Engineer: The target is a JAB domain-containing protein, with this sequence: MFFKNKKFERKVLLDKSVLDSIVTFCKMKHPNEGILILKGKSKNGQIKIDGLAIPPFNFTGPTFAGFPHSFLPFDNSYIGVVHSHPSGSAEPSVTDLNNFFGLVSLIIQSPYDDDSIFAWDSSGNTIPLSINDENETEKN

The starting design is a 64-residue minibinder: DEKAFDFMYEFLVRVFVKQYGKPTEEQKEKIRKVAKLAQKNNGLFEFSGDILKTIEEIDKKEKQ

Computed backbone of the complex, before any changes:
């Protein structure tokens, strides 16, 4: 008997409004790292990101590795983390991978535009990233 | 901390401008309230990414 496993291609769908907020936040934090929590859902290999959580201002750790995941309440909507690389590429460091949280890590590099953000899994492999712009759906 | 408020207010205003253009005086006041709440919160400050929806939802909760 053949059993066919459905293989879901992983992808990340990031709401345009969330991307705009990430870009704005990271530009304001520059040249310091910006760190934000991603809110969303995962189903059938698709990760949809439709919200953010901003860590308390008193927590301004110098790097992503300094963010204690124990601050996160137990909530399935906390799907991952985004942080900036003000002077480096948008590739995860070994330290980033060792402190990986959730299902996805987004990394955005200077100059913080739509082409400077990438999604990664816990092994450091890219995940395809698409921007959901709801204003475009009415026209299509 | 006044620096925390200033940062959060400026962030929210910039997001609003990017999404909707210049906020009205009433909308600026709602943004100030949101920035104050974020300043006082020892936990995470959550929002949907749509800043207008976020400030209106928070404004409703504060009136109850």
């Amino acid at each position: 008997m053949f059993f066919k496993n459905k293989k879901f291609e992983r992808k990340v769908l990031l709401d345009k409004s969330v991307l705009d907020s990430i870009v704005t936040f990271c530009k304001m934090k520059h040249p310091n790292e910006g760190i934000l929590i991603l809110k969303g859902k995962s189903k059938n290999g698709q990760i949809k990101i439709d919200g953010l959580a901003i860590p308390p201002f008193n927590f301004t750790g110098p790097t992503f590795a300094g963010f204690p995941h124990s601050f996160l309440p137990f909530d399935n909507s906390y799907i991952g983390v985004v942080h900036s690389h003000p002077s480096g590429s948008a590739e995860p460091s070994v330290t980033d991978l060792n402190n990986f949280f959730g299902l996805v890590s987004l990394i955005i590099q200077s100059p913080y535009d739509d082409d400077s953000i990438f999604a990664w899994d816990s092994s450091g492999n890219t995940i395809p990233l698409s921007i959901n712009d709801e204003n475009e759906t009415e026209k299509n | 901390d006044e620096k925390a408020f200033d940062f959060m207010y400026e962030f929210l205003v910039r997001v609003f401008v990017k999404q909707y253009g210049k906020p009205t005086e009433e909308q600026k006041e709602k943004i100030r309230k949101v920035a104050k709440l974020a300043q006082k919160n020892n936990g995470l400050f959550e929002f949907s990414g749509d800043i207008l929806k976020t400030i209106e939802e928070i404004d409703k909760k504060e009136k109850q």

Where do they meet?

Analyst: The structures here are computed, so every effect on binding is a prediction rather than a measurement. The binder's first helix lies against the target helix spanning D20 to K29 and reaches target I54 and F57. Binder residues 45 to 47 form a strand that pairs with target L52 to I54 through backbone hydrogen bonds.

Engineer: The first trial makes F7Y, K18Q and Q19K in the first helix. Binder F7 rests on target F25, M28, K29 and F57, K18 meets target D20, and Q19 grazes target S17 and S21. What happens?

Analyst: Predicted affinity decreases, so the start remains the working design. Y7 loses target F57, Q18 trades D20 for a hydrogen bond to target T24, and K19 has no lasting contact. Any of these could contribute.

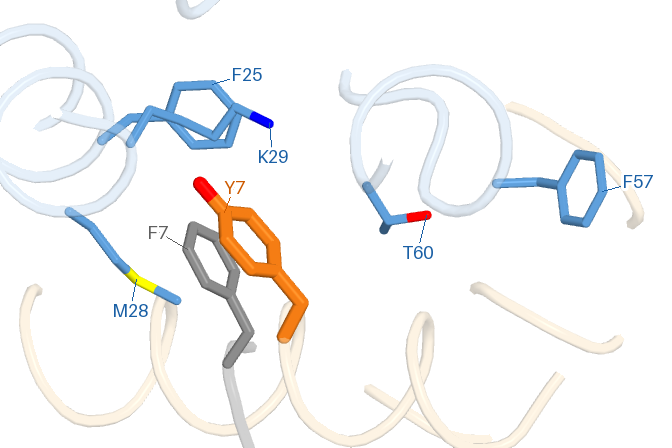
F7Y is shown with the old side chain gray, the new one orange, and target residues including F25, M28, K29 and F57 blue. Throughout, dashed lines are the polar contacts of just the one model drawn; some don't hold up in repeat predictions, and the text doesn't count them.

Engineer: What about E10I, V15Q and F45I? Binder E10 touches target M28, V15 covers target S21 and T24, and F45 pairs with target I54.

Analyst: They are predicted to weaken binding greatly. No reliable pose emerges, so contacts cannot explain the loss.

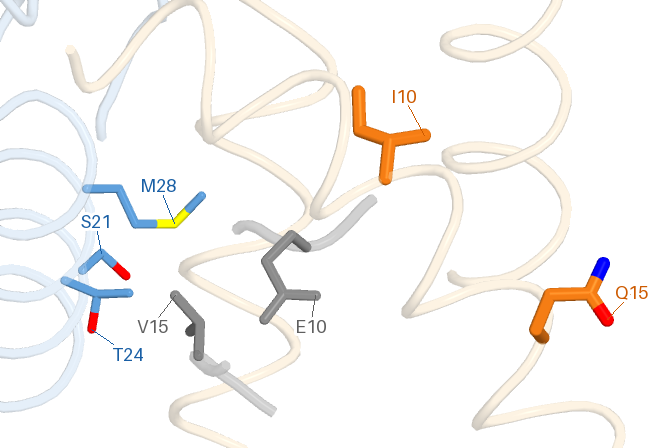
V15Q and E10I are overlaid on the earlier pose beside target S21, T24 and M28.

Engineer: Next come K18H, beside target D20, and the loop mutations G43F and G49I. Binder G43 skims target I54 and P56, and G49 skims the target around S17 and D50.

Analyst: This scores far below the working design, with no dependable placement. Bulky replacements may crowd loops that need glycine's flexibility, though K18H could also contribute.

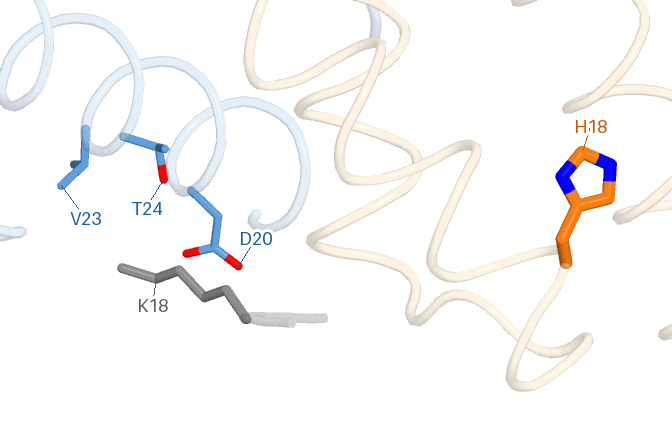
K18H is overlaid on the earlier pose near target D20, V23 and T24.

Engineer: And F45Q alone, where the binder's ring lies against target I54?

Analyst: Predicted affinity is much lower, and the pose is uncertain. Polar glutamine probably suits this hydrophobic spot poorly.

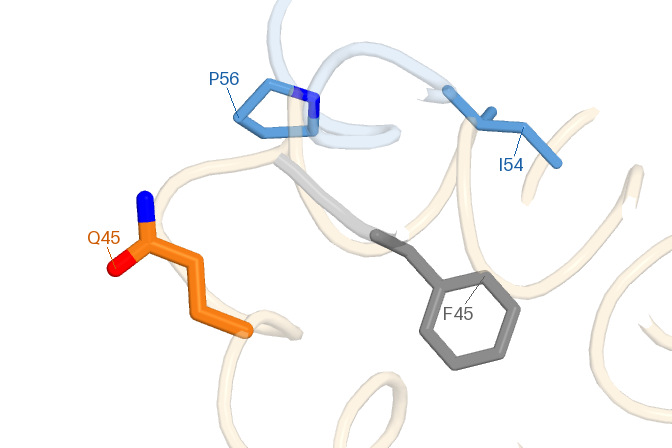
F45Q is overlaid on the earlier pose beside target I54 and P56.

Engineer: How does F45L fare at that same contact?

Analyst: Predicted affinity is about unchanged, so F45 stays. Leucine keeps both the backbone bond and the packing with target I54, suggesting that a nonpolar side chain can serve here without a ring.

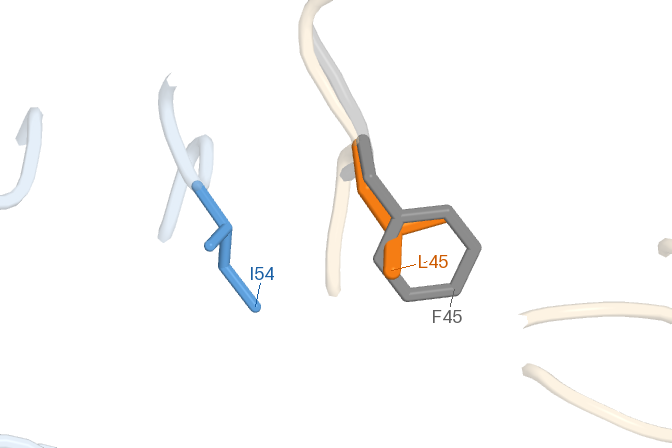
F45L is shown beside target I54.

Engineer: Consider F7Y, F45Y and F47W. Binder F7 sits by target F25 and F57, F45 by target I54, and F47 against target S21, L52 and I54.

Analyst: They score about level and are not kept. The strand's backbone bonds survive, but W47 loses its packing, and Y7 exchanges target F25 and F57 for F59. A new hydrogen bond from binder Q19 to target D20 may compensate.

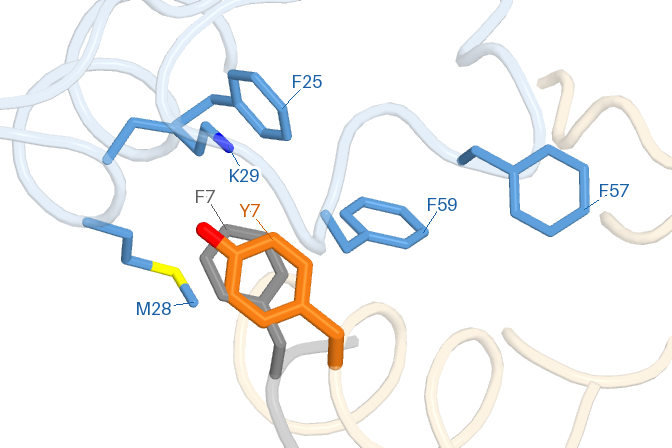
F7Y appears among target F25, M28, K29, F57 and F59.

Engineer: What does G49H do? That loop glycine only brushes target S17, D50 and their neighbours.

Analyst: Expected affinity hardly moves, and glycine stays. Histidine adds hydrogen bonds with target S17 and D50, but these may merely replace bonds to water.

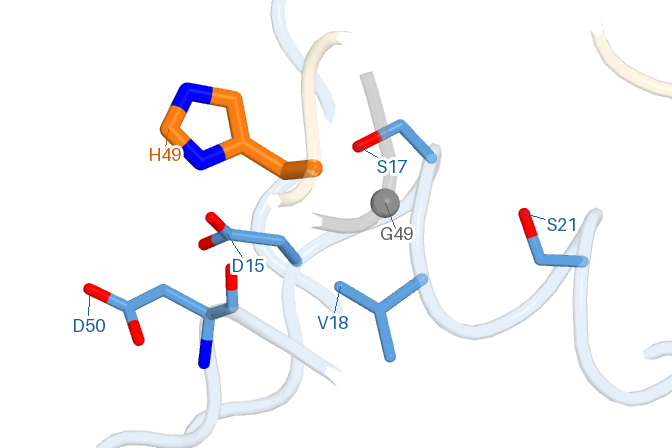
G49H is shown near target S17, V18, S21 and D50.

Engineer: Next door is S48A. The serine lightly touches target S17, V18, D50 and G51.

Analyst: There is little predicted change, and it is not adopted. Alanine still grazes target D50 and G51, so the hydroxyl probably contributes little.

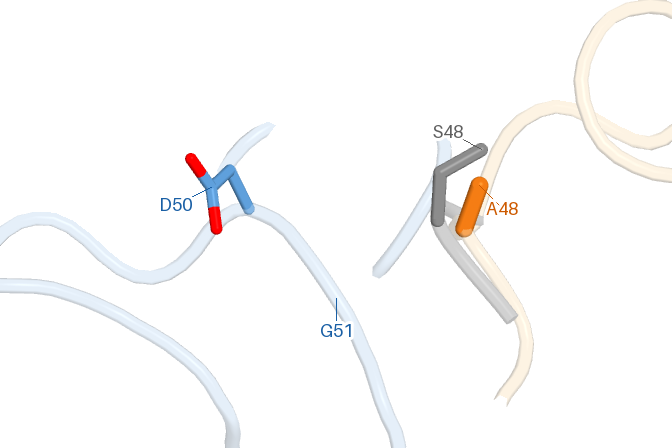
S48A appears beside target D50 and G51.

Engineer: And A4I, where the start of the binder helix meets target F57?

Analyst: It roughly ties with the working design, which keeps A4. Both I4 and binder M8 now touch target F57, with no evident benefit.

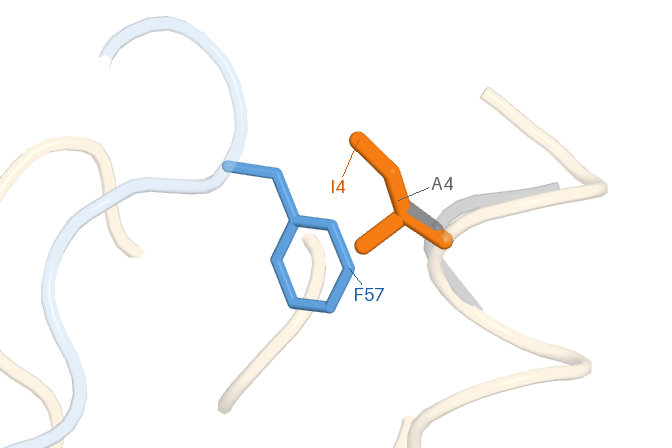
A4I is shown against target F57.

Engineer: What about K18R? The lysine rests against target D20.

Analyst: This is predicted to strengthen binding and becomes the working design. R18 forms salt bridges with target D20 and D114 and lies along V23. Arginine's broad charged group probably spans the two acids well enough to outweigh repulsion from target K16 and K27.

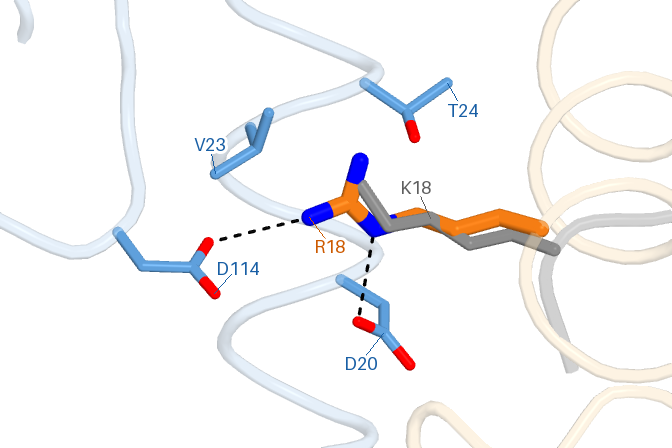
K18R appears with target D20, V23, T24 and D114.

Engineer: Then comes F11L in mid-helix, where the ring contacts target S21, T24, F25, M28 and I54.

Analyst: Predicted affinity holds about steady, so it is not carried forward. Leucine retains target T24, F25 and M28, which may be the important part of that patch.

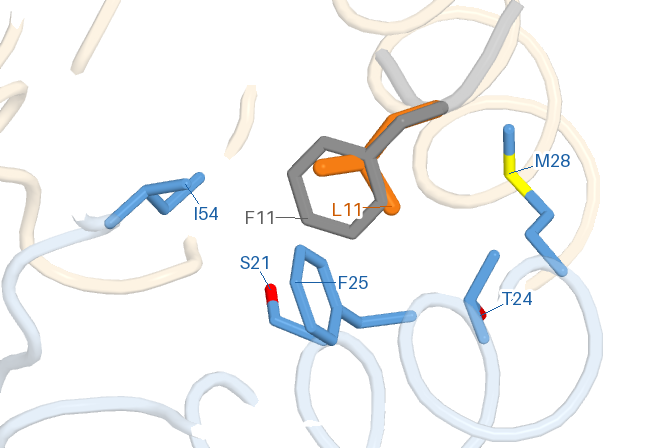
F11L is shown among target S21, T24, F25, M28 and I54.

Engineer: Suppose F11L comes with the loop mutations K22E and L44F. Binder K22 has no stable target contact, while L44 currently touches target F71, L72, P73 and Y78.

Analyst: Together they are expected to enhance affinity, and all three enter the working design. F44 settles on target A53, P55 and P56, and binder N42 gains a backbone bond to target F57. Aromatic rings stack well on prolines, E22 stays off the target, and F11L alone is neutral. L44F is therefore the likeliest contributor, though it is not isolated.

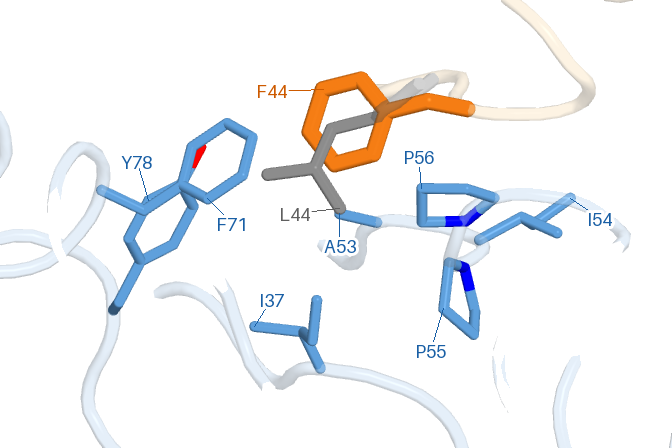
L44F appears near target A53, P55, P56, F71 and Y78.

Engineer: How about R14Q, F44L and E46Q? Binder R14 touches target T24 and M28, F44 covers the prolines, and E46 forms a salt bridge with target K39.

Analyst: Predicted affinity is lower. Q14 loses target T24, Q46 keeps a hydrogen bond to K39 without the charge pairing, and L44 loses target P56. Binder N42's backbone bond also goes, so the cost may be shared.

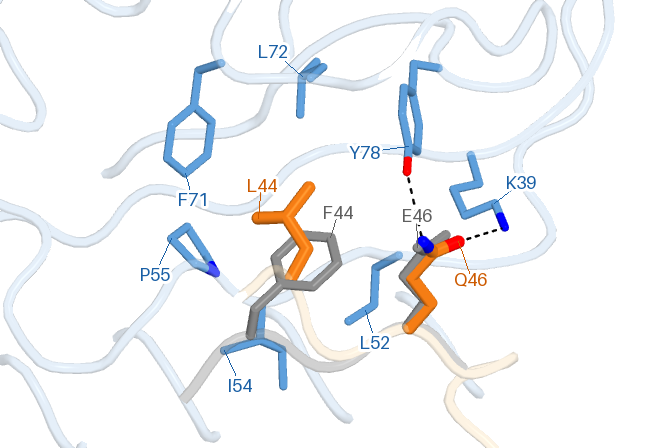
F44L and E46Q are shown near target K39, P55, L72 and Y78.

Engineer: Take A4I, M8I and V17T in the first helix. Binder A4 meets target F57, M8 meets target I54, and V17 has no regular target partner.

Analyst: The variant scores far below the working design. Both isoleucines contact the target, but binder R18 loses target V23 and Q19 loses target D20. Contacts hardly explain so large a drop; three beta-branched replacements may strain the helix.

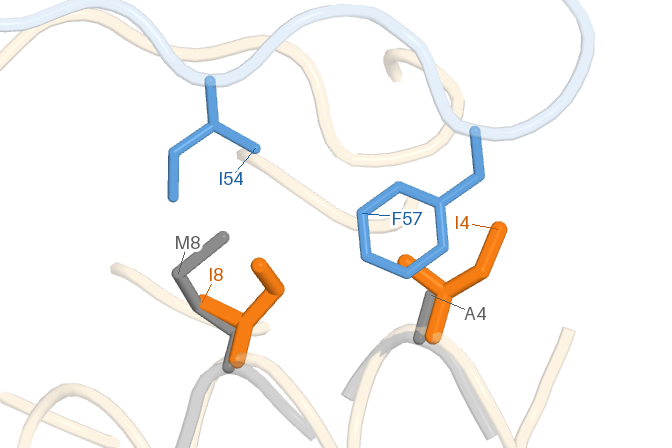
M8I and A4I appear beside target I54 and F57.

Engineer: What of L11F, F44M and E57K? Binder L11 touches target T24, F25 and M28, F44 covers the prolines, and binder E57, in the third helix, makes no lasting target contact.

Analyst: They are expected to reduce affinity. F11 regains target S21 and I54, but M44 misses target P56 and binder N42's bond disappears. That again suggests a role for the ring at 44.

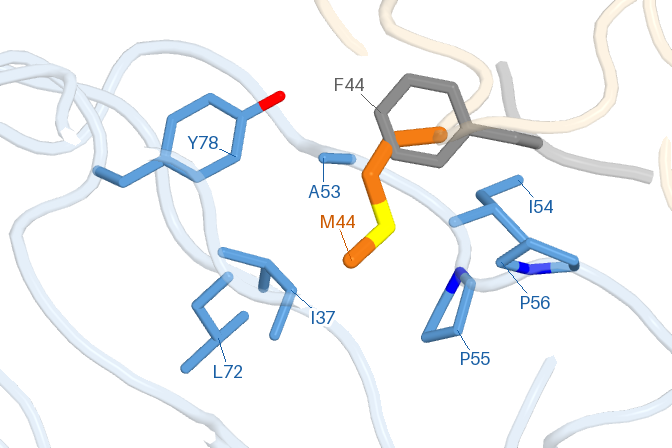
F44M is shown near target I37, A53, P55 and P56.

Engineer: And F45L on this working design, where F45 meets target I54 only through its backbone?

Analyst: Here predicted affinity decreases. Leucine adds packing with target I54, but binder Q19 and S48 lose hydrogen bonds to target D20 and S17. Its earlier tolerance apparently depends on the surrounding sequence.

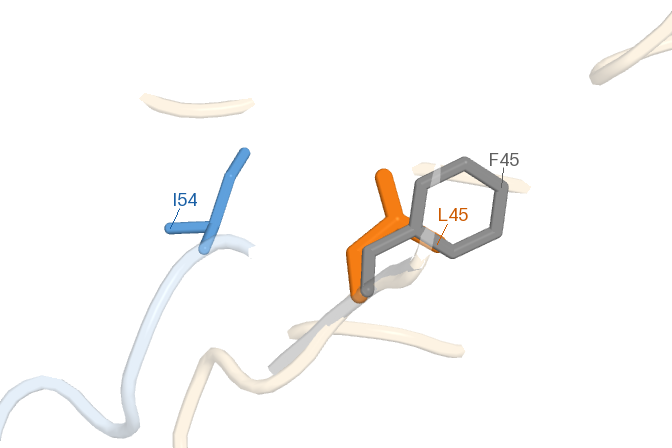
F45L appears next to target I54.

Engineer: Now L11Q, F44Y and F45I, which alter the binder's contacts with the target's helix, prolines and I54, respectively.

Analyst: These are predicted to weaken binding sharply, leaving no trustworthy pose. Glutamine may be too polar for target F25 and M28, but the effects cannot be separated.

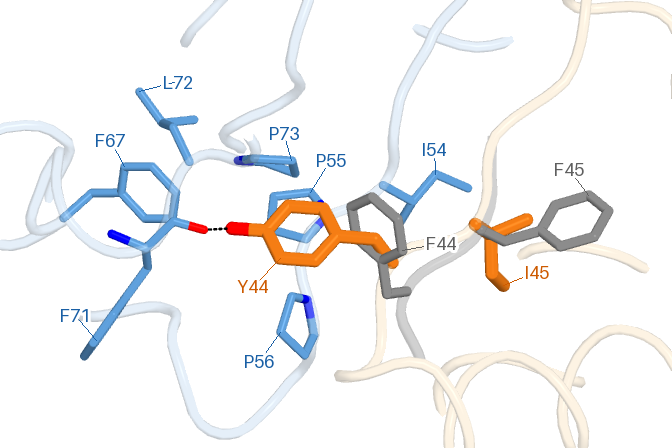
F44Y and F45I are overlaid on the earlier pose near target I54, P55 and P56.

Engineer: What if L11F, R18K and F44L restore the starting residues? Binder L11 sits by target F25, R18 bridges target D20 and D114, and F44 covers the prolines.

Analyst: That scores below the working design. K18 lacks the salt bridges, L44 leaves target P56, and binder N42's bond is lost. F11's broader contact seemingly cannot compensate.

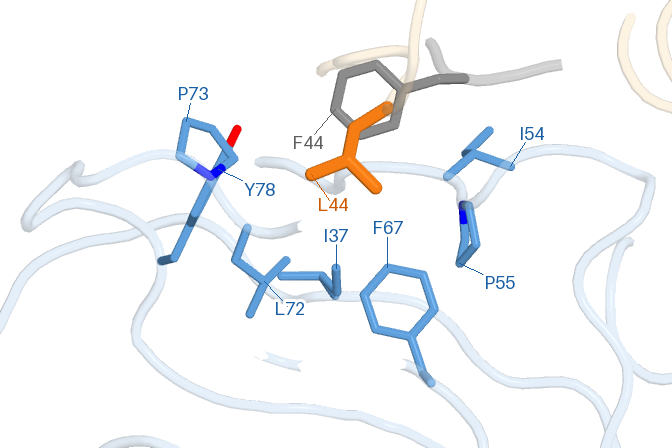
F44L is shown near target I37, P55 and Y78.

Engineer: And F45L, F47Y and D50Q? Binder F45 and F47 pair with target I54 and L52, while binder D50 grazes target S17.

Analyst: Predicted affinity decreases steeply. The binder shifts, none of the new residues holds a target contact, and R18 loses its bridge to target D114. Changing both strand rings may undermine the pairing, although D50Q could matter too.

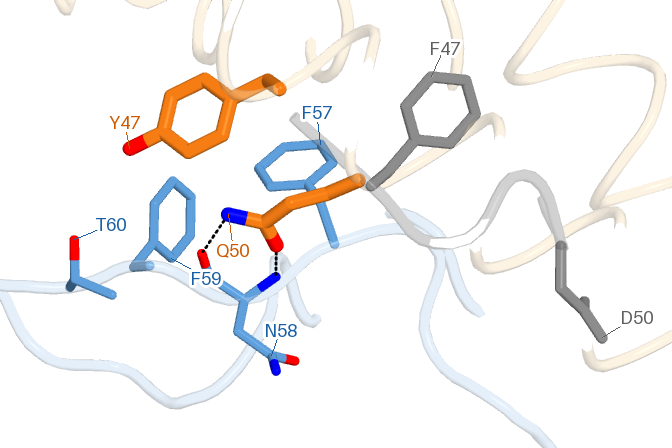
F47Y and D50Q appear near target F57, N58, F59 and T60, with the old binder overlaid on the new pose.

Engineer: Which design is best overall?

Analyst: The one carrying F11L, K18R, K22E and L44F, whose predicted affinity is far higher than the start's: DEKAFDFMYELLVRVFVRQYGEPTEEQKEKIRKVAKLAQKNNGFFEFSGDILKTIEEIDKKEKQ

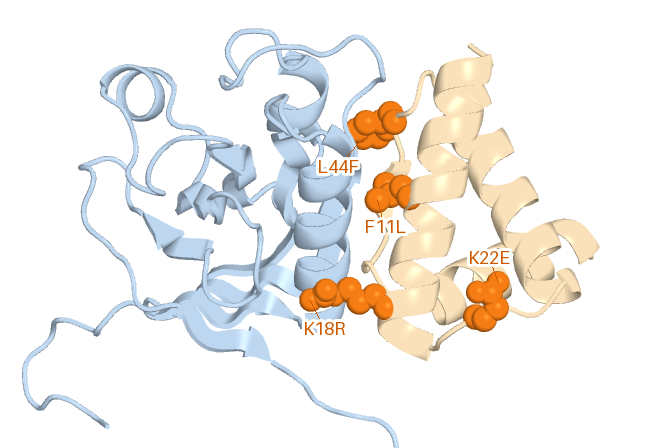
The final complex shows the target in pale blue and the binder in pale orange, with mutated side chains as orange spheres.

Engineer: What does this target want from a binder?

Analyst: The predictions favor a strand paired with target L52 and I54, with phenylalanines at binder 45 and 47 and glutamate at 46 facing target K39. Alongside it, they favor a helix covering target F25 and M28, with phenylalanine at binder 7 and leucine or phenylalanine at 11. Arginine at binder 18, reaching target D20 and D114, has the clearest support. Phenylalanine at binder 44, over target P55 and P56, is supported only by combined mutations.

They argue against glutamine at binder 45, and even leucine there can carry a cost. More tentatively, they disfavor bulky replacements of both binder G43 and G49, several beta-branched substitutions in the first helix, and polar residues at binder 11 and 15.